The surface that this binder covers is made mostly of loops, with a histidine and a phenylalanine contributed by strands. It belongs to a YjzC family protein from Planctomycetia, and the binder is a nanobody. All structures and effects on binding here are computed predictions, plausible but unmeasured.

Target sequence: MSTSTQVRIHTGQPCPASGIYRFDGYLDGTIYPSPLPGEREVALSRPNIAPPIRSANKGCFWLLVRPS

Starting nanobody: QVQLQESGGGLVQAGGSLRLSCAASGHTFSIAAVGWFRQAPGKEREFVGAIILSIDFTSYADSVKDRFTISRDNAKNTVYLEMNNLKPEDTAVYYCAAGLPDSFYLLFRGEADYWGQGTQVTVSS

Backbone model:
Amino acid sequence: MSTSTQVRIHTGQPCPASGIYRFDGYLDGTIYPSPLPGEREVALSRPNIAPPIRSANKGCFWLLVRPS
Amino acid sequence: QVQLQESGGGLVQAGGSLRLSCAASGHTFSIAAVGWFRQAPGKEREFVGAIILSIDFTSYADSVKDRFTISRDNAKNTVYLEMNNLKPEDTAVYYCAAGLPDSFYLLFRGEADYWGQGTQVTVSS
């Protein structure tokens, strides 16, 4: 049986899997303003809480792109 | 079940300040975020601001971001909206709303699992 390893969380949720997460849009459904270059990815260790995009002062979704 | 009760509304002169309270009861440990909304007569309800409780992160609509502050009192299960430098265009019924852990992102899209009944704020010129 195949399984999916795709993980998507949002600001304020505990990280369920350690790895590098990529910005996947704001909670309000927009993608603007663009995060600063250093904000487009974040390293999270389970069960750390997913952060917002600080430069925009907005919460966002995070997509796991590199499990660790 | 969660119940939300707003209080602190009233009449205030332009330039004044007012603090609203959103008291939560019932299964309050499950609340992950609290949002404030407002609706003026003949207008759609609009997002004012919200707090994500796990990280104390607050976010505000542009129209209020330098004048309104959201805070909380964990011991009282209460979230506050402190409104400063009030303007007549701030006149509205103000609602608080709560989101649960798996769905609270919907607050930022105008949806919530629980709503209060609203409290009237009237700002006179």

Numbering is sequential along each chain, not by an antibody scheme. In the binder's CDR2, I52 rests on target T11, I55 on target I49, and F57 on target P52, N57 and K58. Binder S54 and S59 hydrogen bond to the target backbone at G12 and N57, respectively. In CDR3, F104 meets target H10 and G12, Y105 meets target H10, L27 and F61, and F108 and R109 lie against target L27 and D28. Each step edits the parent, the best binder so far, and is compared with it.

If Y to I at position 105 is introduced, binding is predicted to weaken sharply. The tyrosine lies across target H10, L27 and F61, and with isoleucine the binder cannot be placed reliably. A short, branched side chain may lack the reach for this patch.

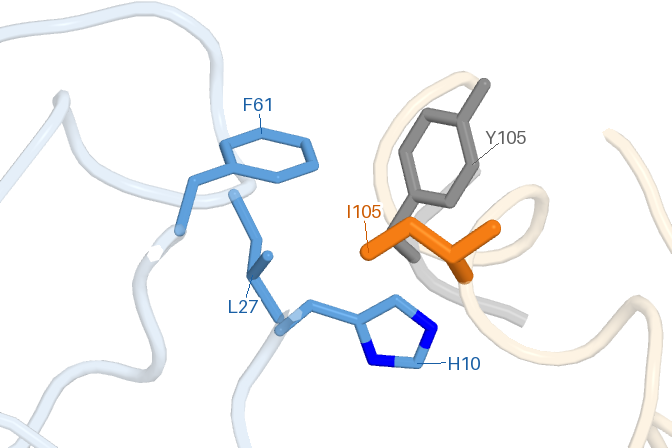
Y to I at position 105, with the old side chain in gray, the new one in orange, and target H10, L27 and F61 in blue. These views use one predicted model apiece and draw its polar contacts as dashes; the text counts only contacts that most of the models share.

Here I to L at position 55, together with F to N at position 104, greatly lowers predicted binding. In the parent, I55 touches target I49 and F104 covers target H10 and G12, while the variant has no dependable pose. One edit moves a branch point and the other trades a ring for a small amide, and either could be responsible.

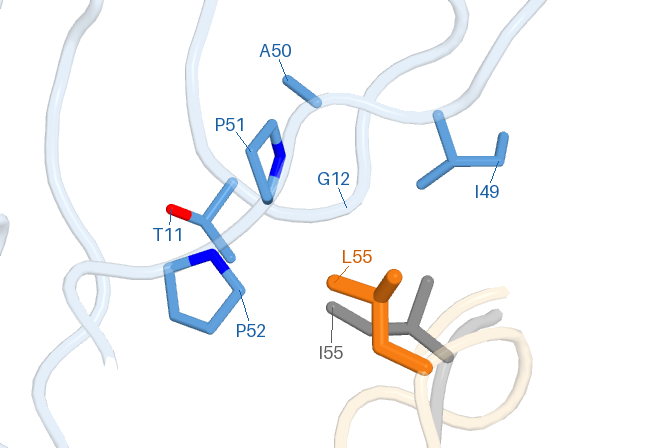
I to L at position 55, near target T11, G12, I49 and P52.

Introducing F to D at position 57 decreases predicted affinity by a wide margin. The ring lies against target P52, N57 and K58, and the aspartate variant finds no convincing fit. Proline and the stem of lysine offer nonpolar surface, which probably suits a small, charged group poorly.

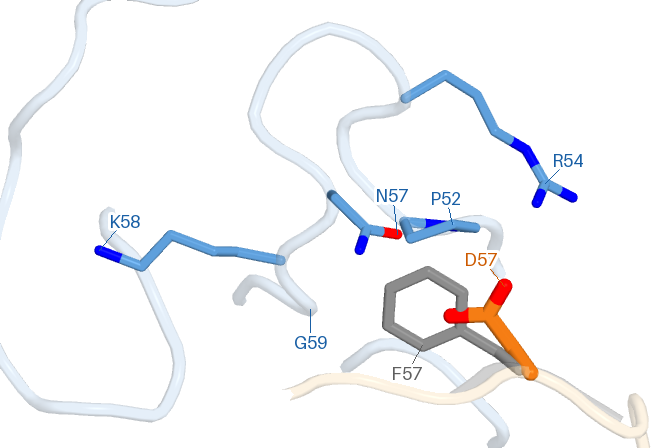
F to D at position 57, laid onto the parent's pose near target P52, N57 and K58.

It would seem that Y to R at position 105 leaves predicted affinity higher. Arginine keeps the contacts with target H10 and F61 but gives up L27. Binder R109 gains contact with target G29 and loses its hydrogen bond to the backbone of target L27. Unlike isoleucine, arginine is long and ends in a flat group, which may let it stand in for the ring. This variant becomes the parent.

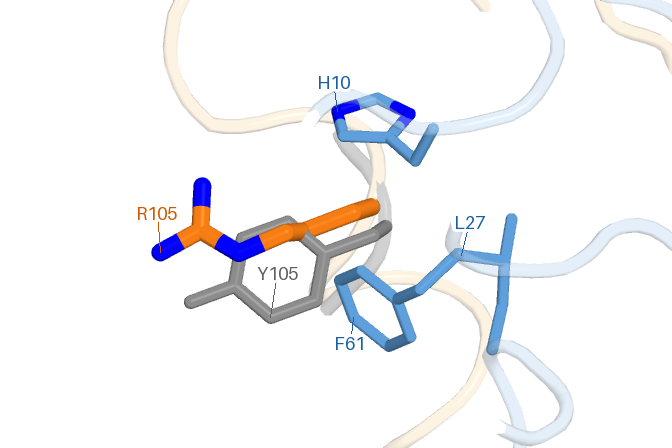
Y to R at position 105, beside target H10, L27 and F61.

For S to V at position 59, the prediction is much weaker binding than the parent's. Serine hydrogen bonds to the backbone of target N57, and with valine the binder's placement becomes uncertain. A valine side chain cannot make such a bond, which may be part of the cost.

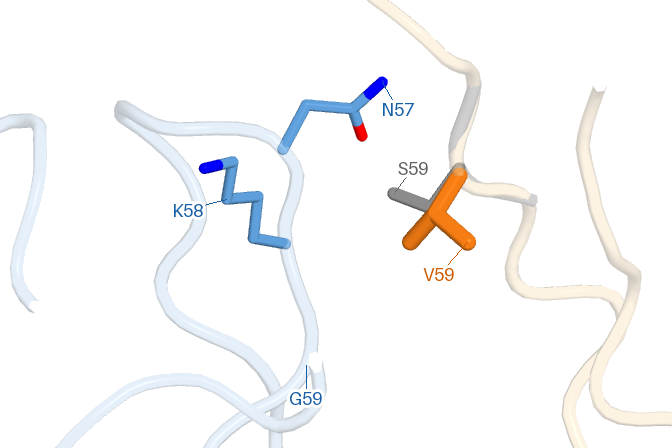
S to V at position 59, laid onto the parent's pose near target N57, K58 and G59.

If S to E at position 59 and F to M at position 104 are introduced together, binding is expected to improve. Where serine bonds to target N57, glutamate bonds to the backbone of target G59 and lies along target K58, although it also comes near the like charge of target D28. Methionine keeps the ring's contact with target H10 but not G12. The gain cannot be assigned to either edit alone, and both pass into the new parent.

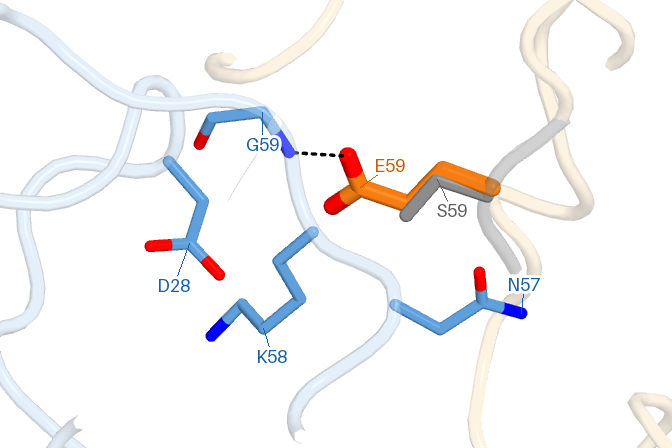
S to E at position 59, with target D28, N57, K58 and G59.

Here F to M at position 57 lowers modelled binding severely. Methionine still touches target P52, N57 and K58, and the backbone of binder T58 even gains a hydrogen bond to target N57. The contacts do not explain the loss, though a flat, rigid ring may fit better than a flexible chain.

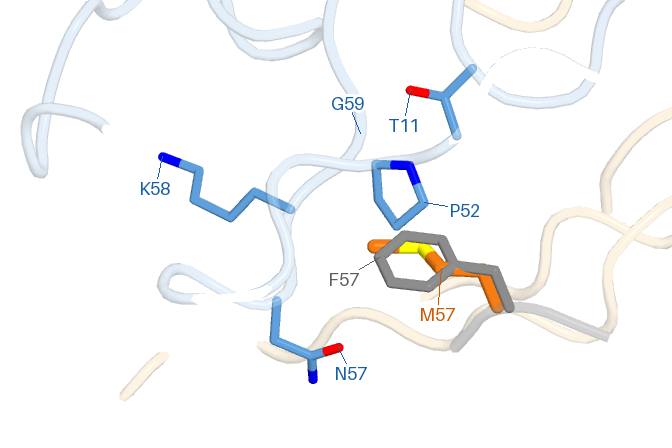
F to M at position 57, beside target P52, N57 and K58.

Introducing F to Q at position 57 with R to K at position 109 greatly decreases predicted affinity. No trustworthy pose emerges. The step removes both the ring against target P52, N57 and K58 and an arginine that touches target D28 and G29 and, in this parent, again bonds to the backbone of target L27. Earlier steps make the ring a likely cause, but lysine's share is unknown.

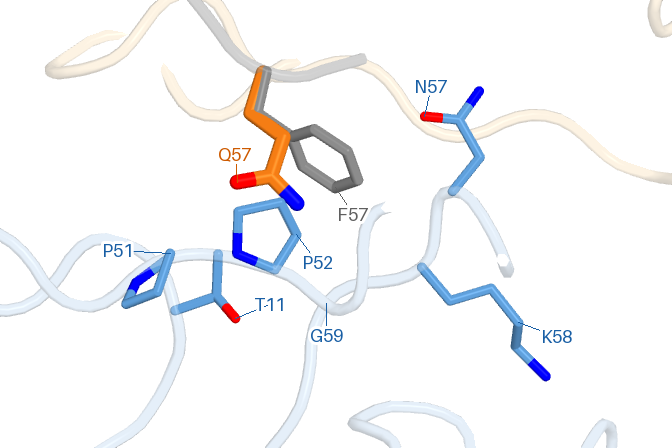
F to Q at position 57, laid onto the parent's pose near target P52, N57 and K58.

It would seem that E to Y at position 59 leaves predicted affinity far lower. Glutamate engages target K58 and the backbone of G59, whereas the tyrosine variant has no settled position on the target. A bulky, neutral ring may be unable to fit this loop in the same way.

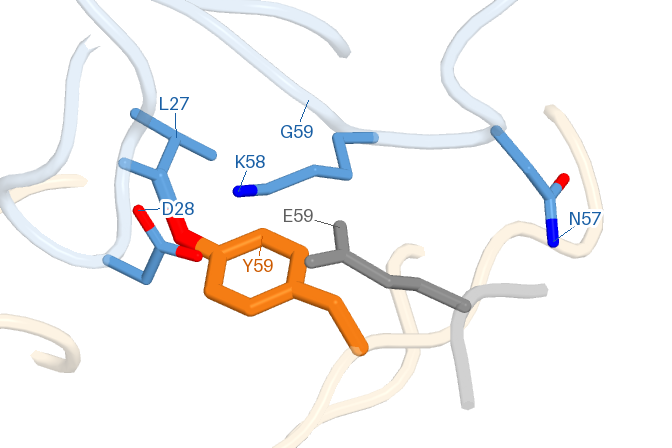
E to Y at position 59, near target D28, N57, K58 and G59.

For E to S at position 59 with F to Y at position 108, the computed result is much weaker binding. The variant cannot be docked with confidence. Restoring serine removes the side chain that reaches target K58 and G59, while tyrosine adds a hydroxyl to the ring beside target L27 and D28. Their effects cannot be separated.

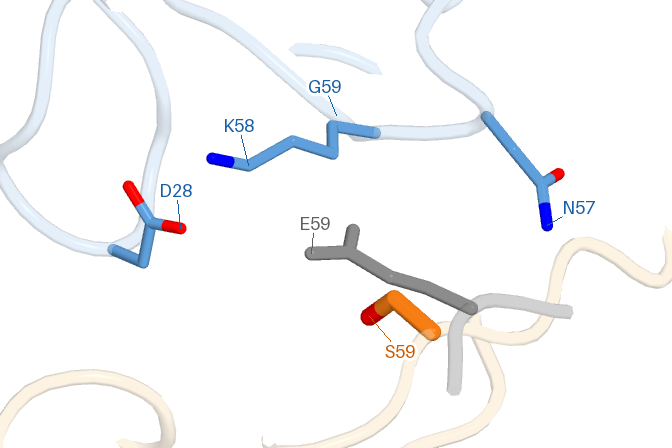
E to S at position 59, with target D28, N57, K58 and G59.

If E to T at position 59 is introduced, binding is predicted to weaken greatly. Threonine bonds to the backbone of target N57, as the starting serine does, and lacks glutamate's contacts with target K58 and G59. This single edit suggests that glutamate's reach, and perhaps its charge near the lysine, outweighs any repulsion from target D28.

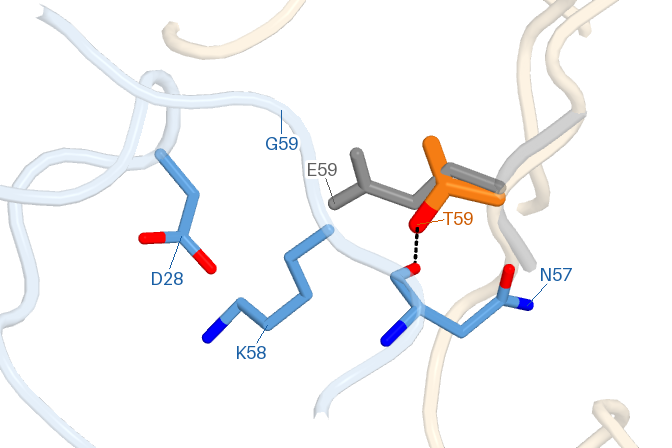
E to T at position 59, beside target D28, N57, K58 and G59.

Here I to Y at position 52, paired with E to N at position 59, steeply lowers predicted binding. The parent's I52 rests on target T11 and its E59 on target K58 and G59, but the variant's contacts are too uncertain to read. Tyrosine may crowd its site, asparagine may fall short, or both.

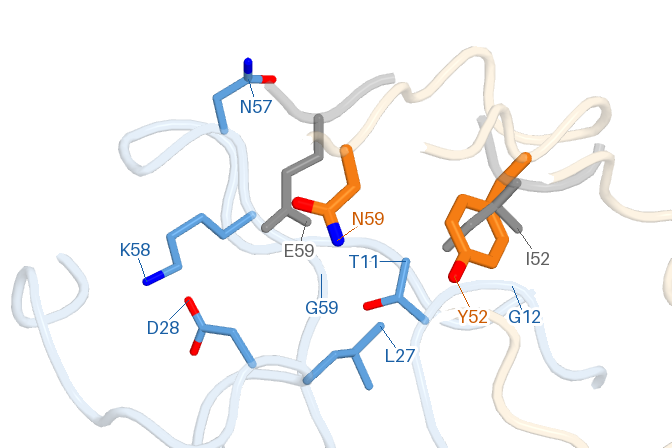
I to Y at position 52 and E to N at position 59, with target T11, G12, K58 and G59.

Introducing L to F at position 53 increases predicted affinity. Neither side chain makes a lasting contact with the target. Elsewhere, binder M104 gains contact with target G12 and binder F108 loses contact with target D28. The benefit may be indirect, perhaps through the shape of CDR2, but the contacts do not settle it. The parent now carries F53.

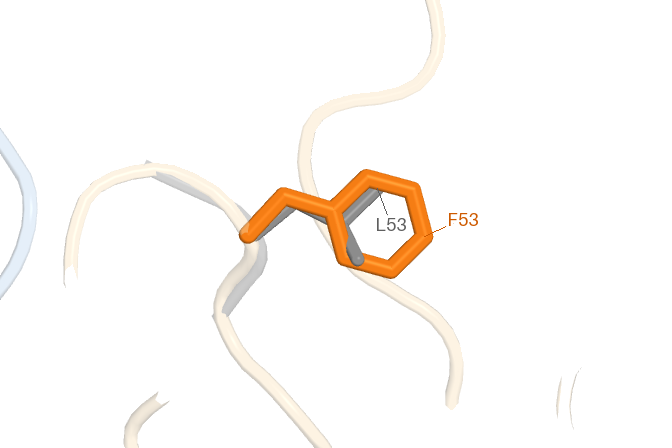
L to F at position 53, with no target residue close enough to draw.

It would seem that P to Q at position 101 leaves predicted affinity about where it was. Proline has no steady contact with the target, and glutamine only grazes target G12 and P14. So light a touch apparently adds little, and the parent keeps its proline.

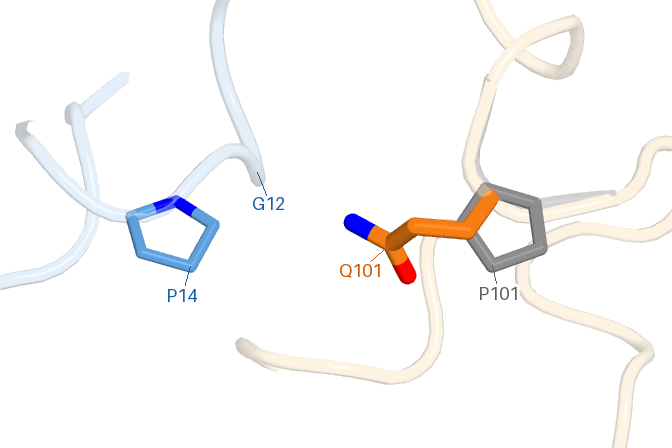
P to Q at position 101, near target G12 and P14.

For M to N at position 104, the prediction is far weaker binding. Methionine covers target H10 and G12, while asparagine merely brushes H10. Binder S54 loses its bond to target G12, binder R105 leaves target H10, and binder E59 is no longer near target D28. New contacts from binder I52, I55 and F57 to target G12, R54 and T11, respectively, do not compensate. A large nonpolar side chain here seems to keep the interface seated, which also fits the earlier paired step with N104.

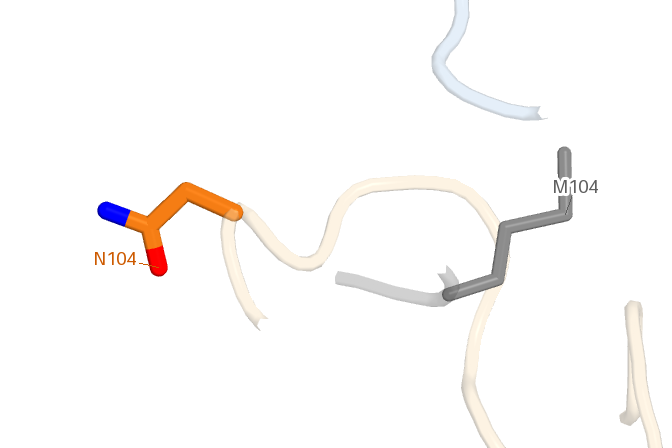
M to N at position 104, with the parent laid onto the new pose and no target residue close enough to draw.

If A to G at position 32 and E to R at position 111 are introduced, binding is expected to stay about the same. Neither position holds a steady target contact before or after, which may be why even a charge reversal passes unnoticed. Neither edit is kept.

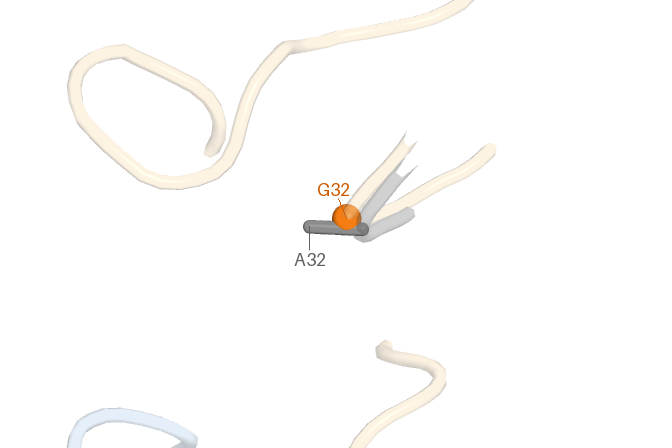
A to G at position 32, with no target residue near enough to show.

Here A to G at position 32, on its own, keeps predicted binding steady. This CDR1 position stays off the target either way, so its methyl group appears dispensable. The parent is unchanged.

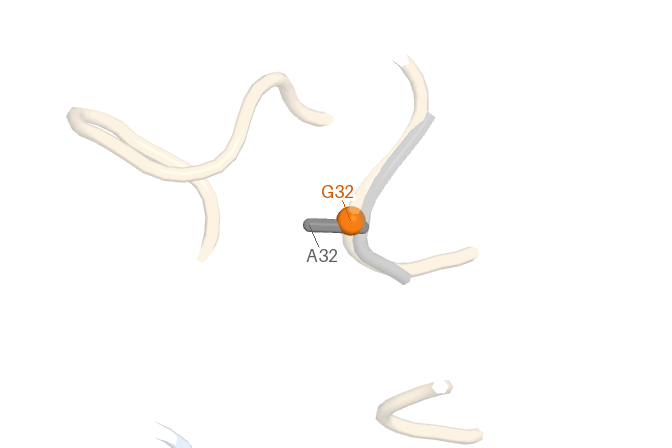
A to G at position 32, again with no target residue in range.

Introducing F to S at position 29 with A to G at position 32 leaves predicted affinity essentially unchanged. Neither the old nor the new residues engage the target, and the edits are not carried forward. Compare binder position 57: the cost of losing a phenylalanine seems to depend on where it sits.

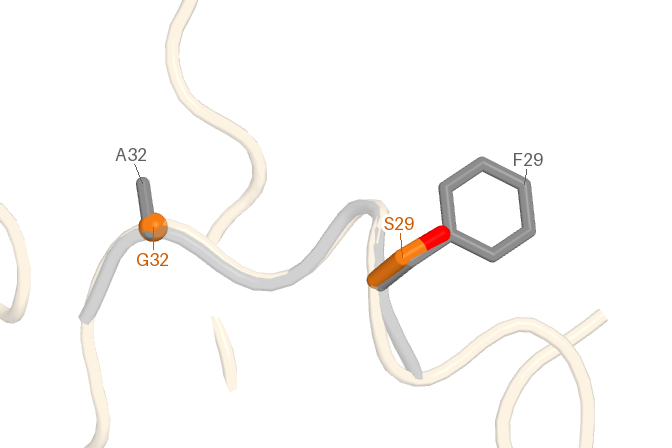
F to S at position 29 and A to G at position 32, with no target residue close enough to draw.

It would seem that E to R at position 111, taken alone, leaves modelled affinity about where it was. Although it lies in CDR3, this position makes no consistent target contact with either charge. The parent keeps its glutamate.

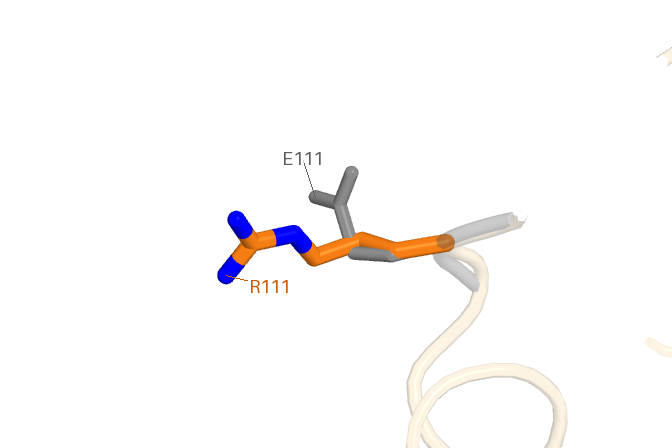
E to R at position 111, with no target residue near enough to show.

The best design overall carries L to F at position 53, S to E at position 59, F to M at position 104 and Y to R at position 105. It is predicted to bind far better than the starting nanobody, and its interface is modelled with confidence.

Final sequence: QVQLQESGGGLVQAGGSLRLSCAASGHTFSIAAVGWFRQAPGKEREFVGAIIFSIDFTEYADSVKDRFTISRDNAKNTVYLEMNNLKPEDTAVYYCAAGLPDSMRLLFRGEADYWGQGTQVTVSS

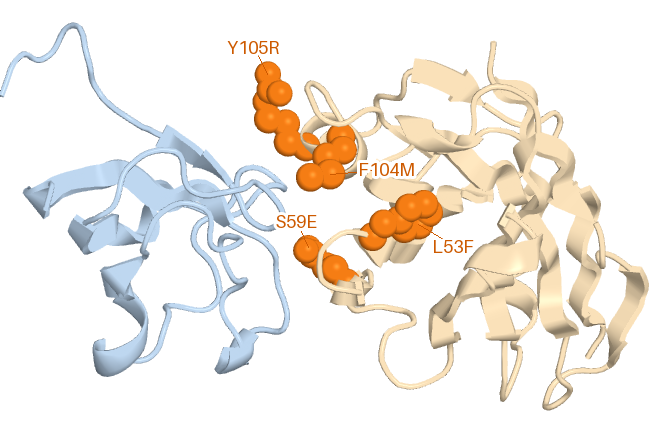
The final complex, with the target in pale blue, the binder in pale orange, and the side chains that differ from the start as orange spheres.

The predictions favor a binder that meets this target through CDR2 and CDR3. In CDR2, they favor phenylalanine at position 57, against target P52 and the loop from N57 to G59, and glutamate at position 59, long enough to reach target K58 and the backbone of G59. Phenylalanine at position 53 helps without a steady contact of its own. In CDR3, they favor a large nonpolar side chain such as methionine at position 104, over target H10 and G12, and arginine at position 105, against target H10 and F61.

Binder I52, S54, I55, F108 and R109 complete the interface with packing and hydrogen bonds to the target backbone. None is edited alone, so their individual requirements remain open. The edits tried at binder positions 29, 32, 101 and 111 make little predicted difference. What the predictions argue against is removing the ring at position 57, putting a shorter neutral residue or tyrosine in place of glutamate at 59, and shrinking position 104 to a small polar side chain or position 105 to a short, branched one.